Mutating a nanobody against the molybdopterin synthase catalytic subunit

The target is the catalytic subunit of molybdopterin synthase from Roseibacillus, an enzyme of molybdenum cofactor biosynthesis.

Target sequence: MFSITTQLIDPAPLIAAVESPSSGALVVFEGRVRNHHLGKDVIALNYTSHPTLAQSEGQKLVDETLAKFPDVEAIAATHRTGYLKVGEKAVAIAVSSPHRPAAFAACDYLAAQLKNRLPVWKEEHFADGEVSWTK

Starting nanobody sequence: EVQLQESGGGLVQAGGSLRLSCAASGSLSRFEFVGWYRQAPGKQREVVAVINKRGSPFYVDSVKGRFTISRDNAKNTVYLQMNSLKPEDTAVYYCNVLYGVSLDDQEWGKGTLVTVSS

Computed backbone of the complex, before any changes:
């Protein structure tokens, strides 16, 4: 399952959503706002997304990951939009599977796919007051 | 309220090209997103491409590399250049604008039919 949120990300609901007696492995990934980019001090990010496109594309990517890693039992992921301070979570992924290798592999794959294919645009706010846009 | 008028649809053979236009009755620069959707017979309306107010586009995988969205804010017009058309691209194409990030603040065009014959 995939969701877009404007709220602070709490990974506990994601972990609960993928927990199962049949899964001996559970992997969590968090992408967090860093305090620098390209040698400049970053103080915040502002993420914008199309309200339905990001939701549908994110769910498609979760479904593709489940198909690619058939040993994985469940995946839950969320991406935050709006204004995020340094250290806040932009994305969280929880993956469960019977065994460790599939859980790690699927988590890494989904994290890369969300970064490259999710239609979320970011605006970096620097300490000097400069603002720049990236995809 | 803005009104949207699509044009440029028609019949084209596979491998061909079409350019869709969407003229807006007001300023496009106010909208956070402008985009193209399509609906094939018996299917749900799906996104094809969107472009944000800064000109950064997004394409769904099925059209990436073949379609190009652009906007001309001076003419209040958004375009979809469709190259290497396939029969699977047959649909009614709709222009859409979103004022903000809420679906309550959006407008749709009436659509233009694109038919791609094999």
């Amino acid at each position: 399952m995939f969701s877009i949120t404007t709220q602070l990300i709490d990974p506990a609901p994601l972990i609960a959503a993928v927990e199962s007696p049949s899964s001996g492995a559970l992997v969590v990934f968090e992408g967090r706002v860093r305090n620098h980019h390209l040698g400049k001090d970053v103080i915040a990010l502002n993420y914008t997304s199309h309200p339905t496109l990001a939701q549908s594309e994110g769910q498609k990517l979760v479904d593709e990951t489940l198909a690619k890693f058939p040993d994985v039992e469940a995946i839950a992921a969320t991406h935050r939009t709006g204004y995020l301070k340094v250290g806040e979570k932009a994305v969280a992924i929880a993956v469960s599977s019977p065994h460790r290798p599939a859980a790690f592999a699927a988590c890494d794959y989904l994290a890369a796919q969300l970064k490259n294919r999710l239609p979320v645009w970011k605006e970096e706010h620097f300490a000097d007051g400069e603002v720049s846009w990236t995809k | 309220e803005v009104q949207l008028q699509e044009s440029g649809g028609g019949l084209v053979q596979a491998g061909g090209s079409l350019r869709l236009s969407c003229a807006a009755s007001g300023s496009l620069s106010r909208f956070e997103f402008v985009g193209w959707y399509r609906q094939a017979p018996g299917k749900q309306r799906e996104v094809v491409a969107v472009i944000n107010k800064r000109g950064s586009p997004f394409y769904v995988d099925s059209v990436k590399g073949r379609f190009t969205i652009s906007r001309d804010n001076a003419k209040n017009t958004v375009y979809l250049q469709m190259n290497s058309l396939k029969p699977e691209d047959t649909a009614v194409y709709y222009c859409n604008v979103l004022y903000g990030v809420s679906l309550d603040d959006q407008e749709w065009g009436k659509g233009t039919l694109v038919t791609v014959s094999s």

The site on the target combines helical residues (P51, T52, L53, E57, K60, R117), strand residues (T48, W121, W133) and loop residues (S49, H50, P119, V120, K135). Numbering runs sequentially along each chain and follows no antibody scheme. None of these binders has been made or tested; all structures and binding effects are computed.

In the starting binder, F33 of CDR1 rests against target S49, H50 and W121. CDR2 reaches target L53, W121 and W133, among others, while L98 and L103 of CDR3 meet target P51. From the framework, Y37 hydrogen-bonds to target H50 and D61 forms a salt bridge with target R117. This design is the first running best, and each candidate is made from the running best of the moment.

1. The E32Q/F33H substitutions reduce predicted affinity for the target. Binder E32 only grazes target T48 beforehand, whereas F33 sits against target S49, H50 and W121. The candidate cannot be placed reliably, so its contacts are unknown. A smaller, more polar histidine may cover that patch poorly, though the pair does not isolate this effect.

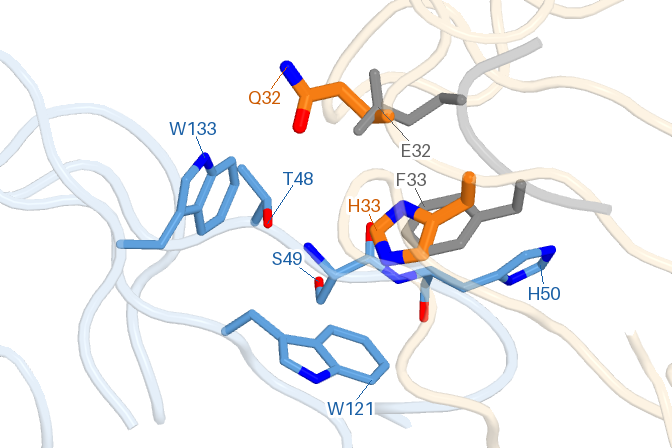
F33H and E32Q near target T48, S49, H50 and W121, with old side chains in gray, new ones in orange and target residues in blue. The close-ups each come from a single predicted structure, whose polar contacts are dashed; the text counts only contacts that most of the models share.

2. The effect of V50T/V101I is predicted target engagement comparable to the running best. Binder T50 keeps valine's contact with target L53 and adds target H50, while I101 trades light contact with target S49 and P51 for packing against T48 and T81. Binder R54 gains a salt bridge to target E123, but S56 loses its hydrogen bond to target W121 and D61 its bridge to target R117. These changes may cancel, and neither mutation is kept.

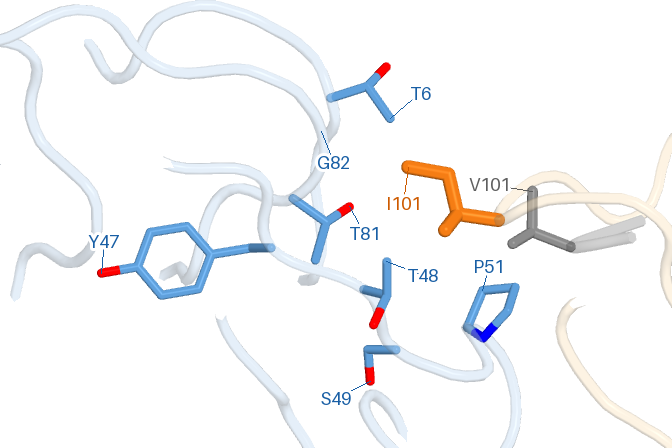
V101I beside target T48, S49, P51 and T81.

3. For the F33Y/V101M variant, modelled binding is weaker than that of the running best. Tyrosine adds a hydroxyl to the ring facing target S49, H50 and W121, and methionine lengthens a side chain that only brushes the target. No dependable arrangement emerges to show which is responsible.

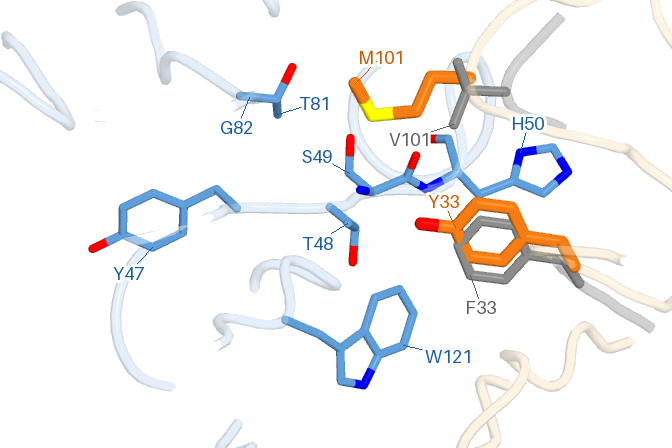
F33Y and V101M with target T48, S49, H50, T81 and W121.

4. With the running best as the baseline, E32Q/V101D leaves predicted affinity about level. Binder Q32 settles against target T48 more fully than glutamate does, and D101, like valine, only skims the surface. Neither is kept, but the tolerance of E32Q here points to F33H as the likelier problem in candidate 1.

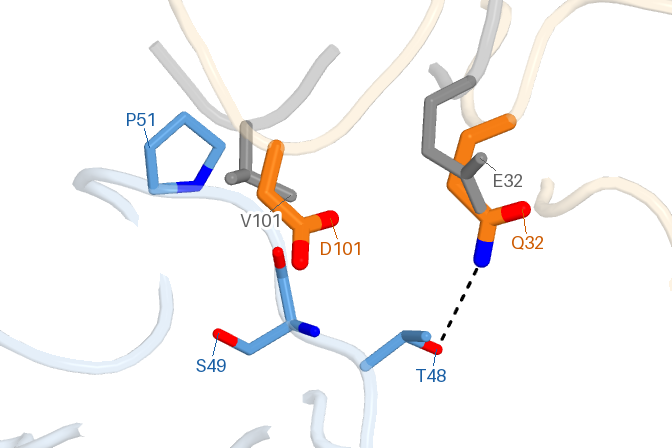
V101D and E32Q beside target T48, S49 and P51.

5. Following K53S/F58M/Y59F/V101G, the complex is predicted to be far more stable. Binder M58 keeps phenylalanine's contacts with target P119 and W121 but exchanges target L53 and E57 for V120 and K135; its flexible chain may suit this largely nonpolar patch. Binder F59 now grazes target L53, G101 grazes target P51, and position 53 still has no steady partner. In the framework, Y37 moves its hydrogen bond from target H50 to T52, V47 meets target T52, and E46 bridges to target K60. Binder D61 also escapes the like charge of target E64. No single mutation can take the credit, and all four enter the running best.

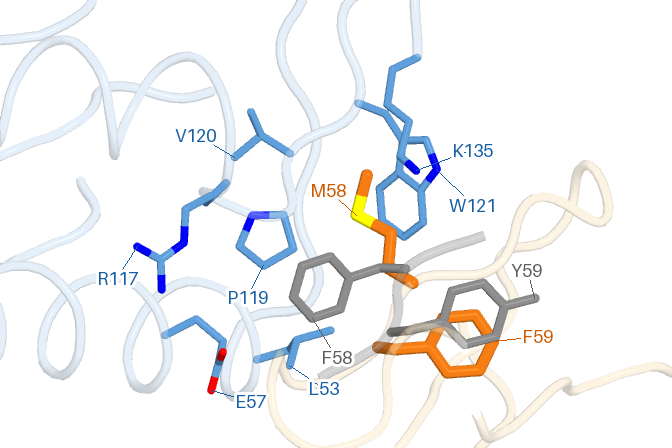
F58M and Y59F with target L53, E57, P119, V120, W121 and K135.

6. The S56F/L103D substitutions greatly reduce predicted affinity, and no trustworthy placement remains. Phenylalanine lacks the hydroxyl of binder S56, a residue that hydrogen-bonds to target W121, and aspartate puts a charge where L103 lies against target P51. Either could account for the loss.

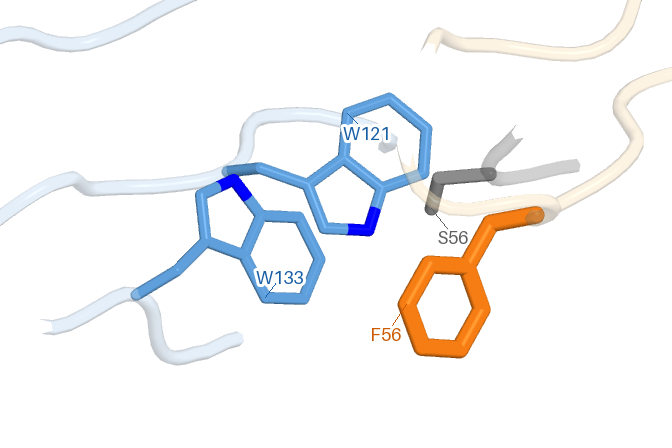
S56F beside target W121 and W133.

7. The effect of V50A/N52Y is sharply reduced engagement in the model. In the running best, binder V50 touches target H50 and N52 touches target W121. Alanine may leave a gap and tyrosine may crowd the tryptophan, but the candidate's position is too uncertain to confirm either idea.

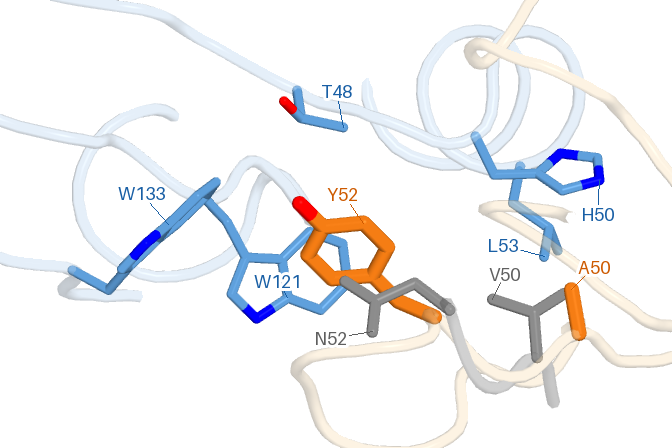
N52Y and V50A with target H50, L53, W121 and W133.

8. For the E32Q/M58F/F59Y/L98A variant, predicted binding is weaker than that of the running best. The binder shifts: Q32 meets target T48, F58 returns to target L53 and E57, and Y59 loses touch. The framework links to target T52 and K60 disappear. Alanine at 98 only brushes target H50, where leucine covers both H50 and P51, so lost packing plausibly contributes.

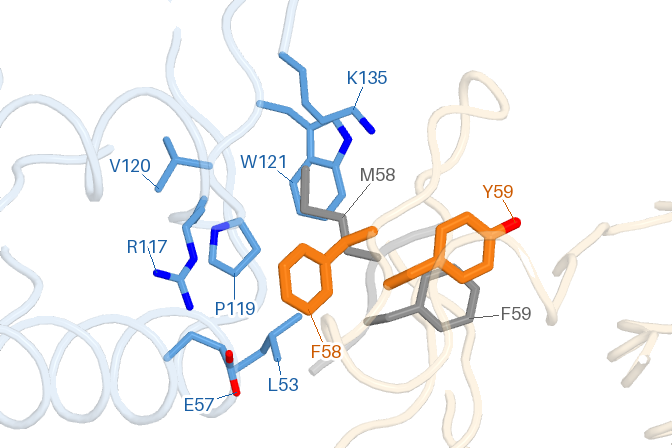
M58F and F59Y near target L53, E57, P119, W121 and K135.

9. Against the running best, R30S/F59Y keeps predicted affinity near baseline. Binder position 30 has no steady contact in either form, and either ring at 59 just grazes target L53. Both mutations appear tolerated, but neither is carried forward.

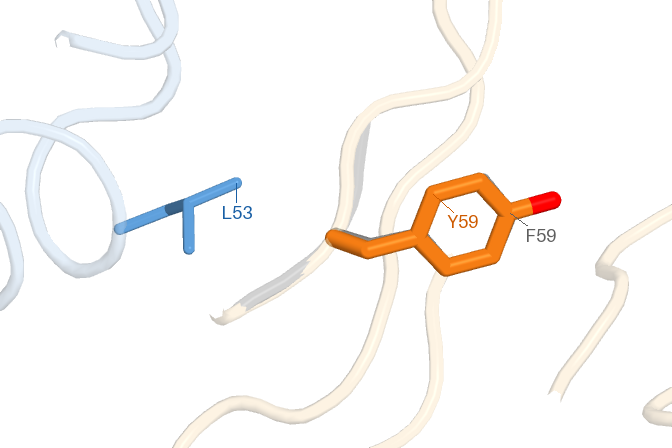
F59Y beside target L53.

10. Following N52D/M58F/F59Y/G101E, the modelled complex is far less stable. As in candidate 8, binder F58 regains target L53 and E57, Y59 loses touch, and the framework links to target T52 and K60 vanish. New contacts, including binder E101 against target T48, do not make up the difference. Binder D52 still lies against target W121, where a charge may be harder to shield from water than asparagine's neutral amide.

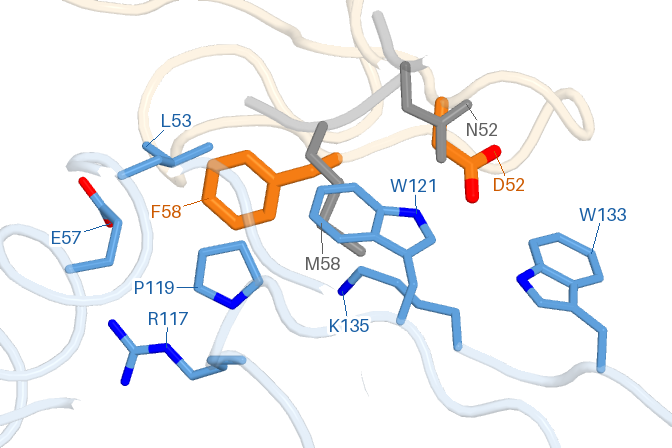
M58F and N52D with target L53, E57, P119, W121 and K135.

11. The M58D/F59M substitutions are about neutral for predicted affinity. Binder D58 retains much of methionine's packing and forms a salt bridge with target K135, while M59 still grazes target L53. Binder P57 gains a backbone hydrogen bond to target K135 and R54 a bridge to target E123, but E46 loses target K60. Charge pairing seems a workable alternative here, though the running best stays unchanged.

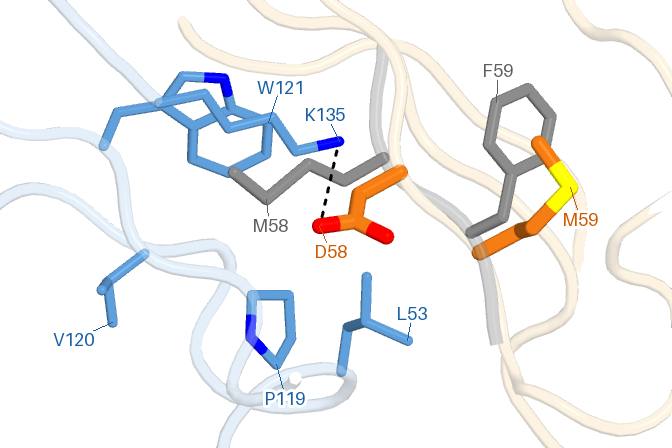
M58D and F59M near target L53, P119, W121 and K135.

12. The effect of N52G/F59W is a large drop in predicted engagement, with no reliable bound arrangement. Glycine removes the binder side chain resting on target W121, and tryptophan adds bulk near target L53. Given candidates 7 and 10, position 52 is the stronger suspect.

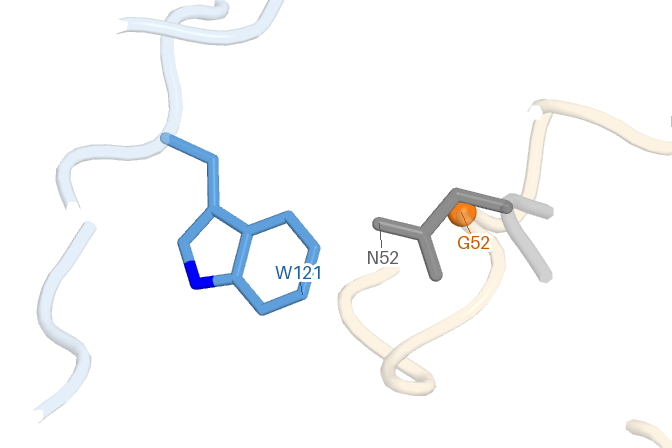
N52G beside target W121.

13. For the R54L/F59M variant, computed binding is weaker than that of the running best. Binder L54 meets target W133 as arginine does, and M59 still grazes target L53, so the contacts do not explain the decline. The tolerance of F59M in candidate 11 hints that losing the arginine matters more.

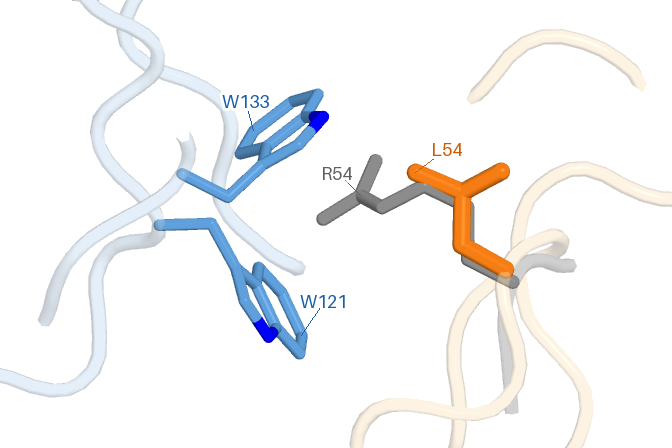
R54L beside target W121 and W133.

14. With the running best as the baseline, N52V/G101E lowers predicted affinity steeply. Valine puts a branched side chain where binder N52 meets target W121, and glutamate adds size and charge near target P51. The new contacts cannot be modelled with confidence. Both positions also change in candidate 10, so their effects remain entangled.

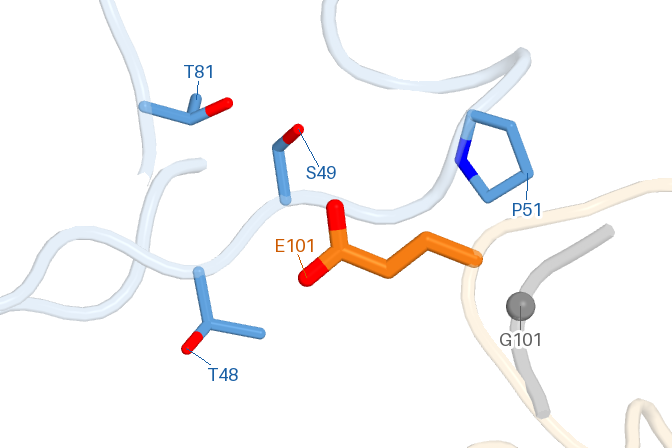
G101E with target T48, S49, P51 and T81.

15. Following F33Y/L98M, the complex is predicted to be more stable. Binder Y33 keeps the ring's contacts with target S49, H50 and W121 and adds a hydrogen bond to the backbone of S49. Binder M98 holds on to target P51, while Y37 loses its bond to target T52. Both mutations join the running best. The new bond is a plausible cause, yet F33Y also appears in the weaker candidate 3, so its value may depend on the surrounding sequence, or V101M may mask it there.

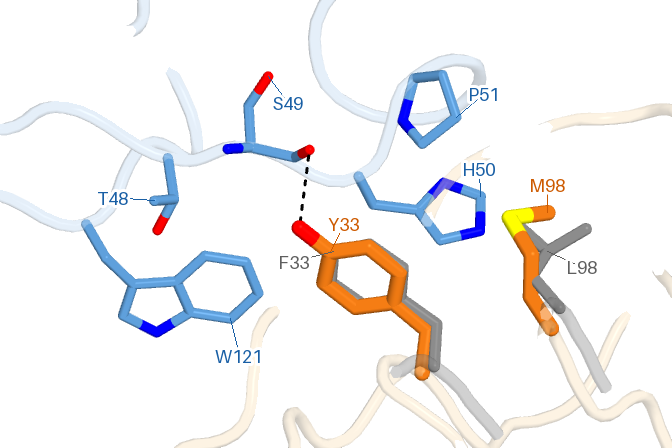
F33Y and L98M with target S49, H50, P51 and W121.

16. The L28I/L103V substitutions enhance predicted affinity, and both are carried forward. Binder position 28 has no steady target contact, and position 103 only brushes target P51 and T52 before and after. The contacts offer no explanation for this gain.

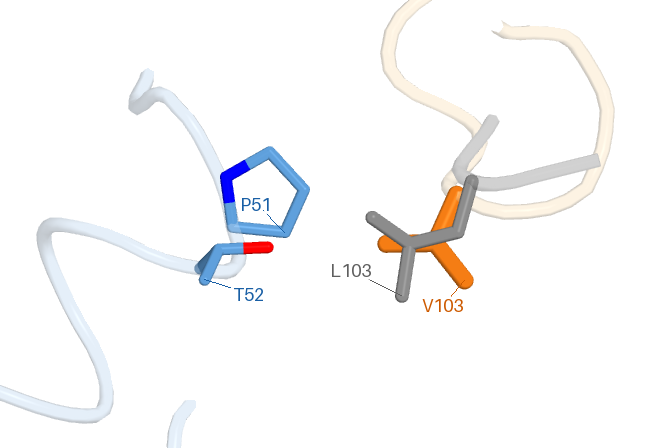
L103V beside target P51 and T52.

17. The effect of F59Y/G101L is greatly reduced engagement in the model. Binder Y59 skims target P119 as well as L53, and L101, like glycine, grazes target P51. Some contacts appear elsewhere, but binder V47 leaves target T52 and M98 leaves target H50. Since F59Y is tolerated in candidate 9, G101L is the likelier cause, perhaps because CDR3 benefits from glycine's backbone freedom.

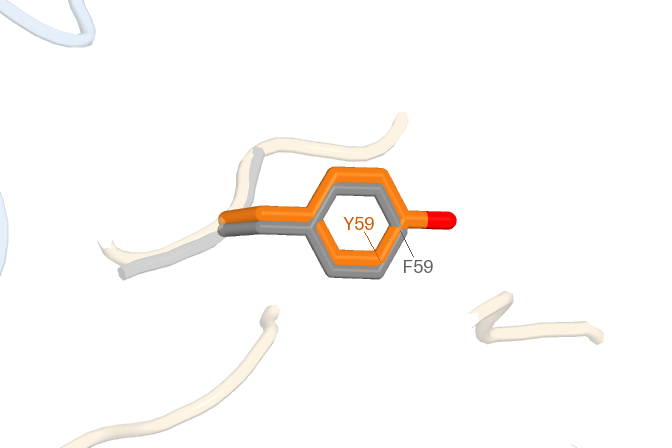
F59Y, with no target residue close enough to be drawn.

The best design overall is candidate 16, which carries L28I/F33Y/K53S/F58M/Y59F/L98M/V101G/L103V. It is predicted to bind far better than the starting nanobody, and its interface is modelled with confidence.

Final sequence: EVQLQESGGGLVQAGGSLRLSCAASGSISRFEYVGWYRQAPGKQREVVAVINSRGSPMFVDSVKGRFTISRDNAKNTVYLQMNSLKPEDTAVYYCNVMYGGSVDDQEWGKGTLVTVSS

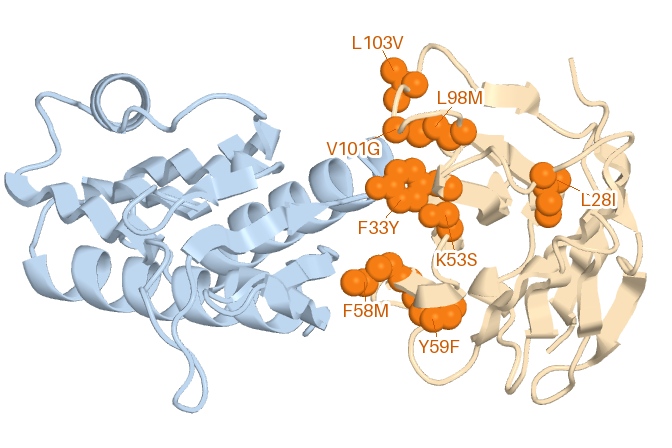
The whole final complex, with the target in pale blue, the binder in pale orange and side chains that differ from the start as orange spheres.

The predictions favor a binder that surrounds target W121. They point to an aromatic ring at binder position 33, where tyrosine can also bond to the backbone of target S49, a neutral asparagine at 52, and a small hydrogen-bonding serine at 56. At 58 they favor flexible methionine along target P119, V120 and W121, with aspartate paired to target K135 as a comparable option. Around this core, the favored design keeps R54 against target W133, V50 against target H50, and a sizeable nonpolar side chain at 98 over target H50 and P51. Its framework takes part too, with V47 on target T52 and L53, and E46 and D61 pairing with target K60 and R117.

The predictions argue against replacing binder N52, since every candidate that does so fares far worse, although always alongside other mutations. More tentatively, they favor glycine at 101 and disfavor histidine at 33, leucine at 54, bulk at 56, alanine at 50 or 98, and a negative charge at 103.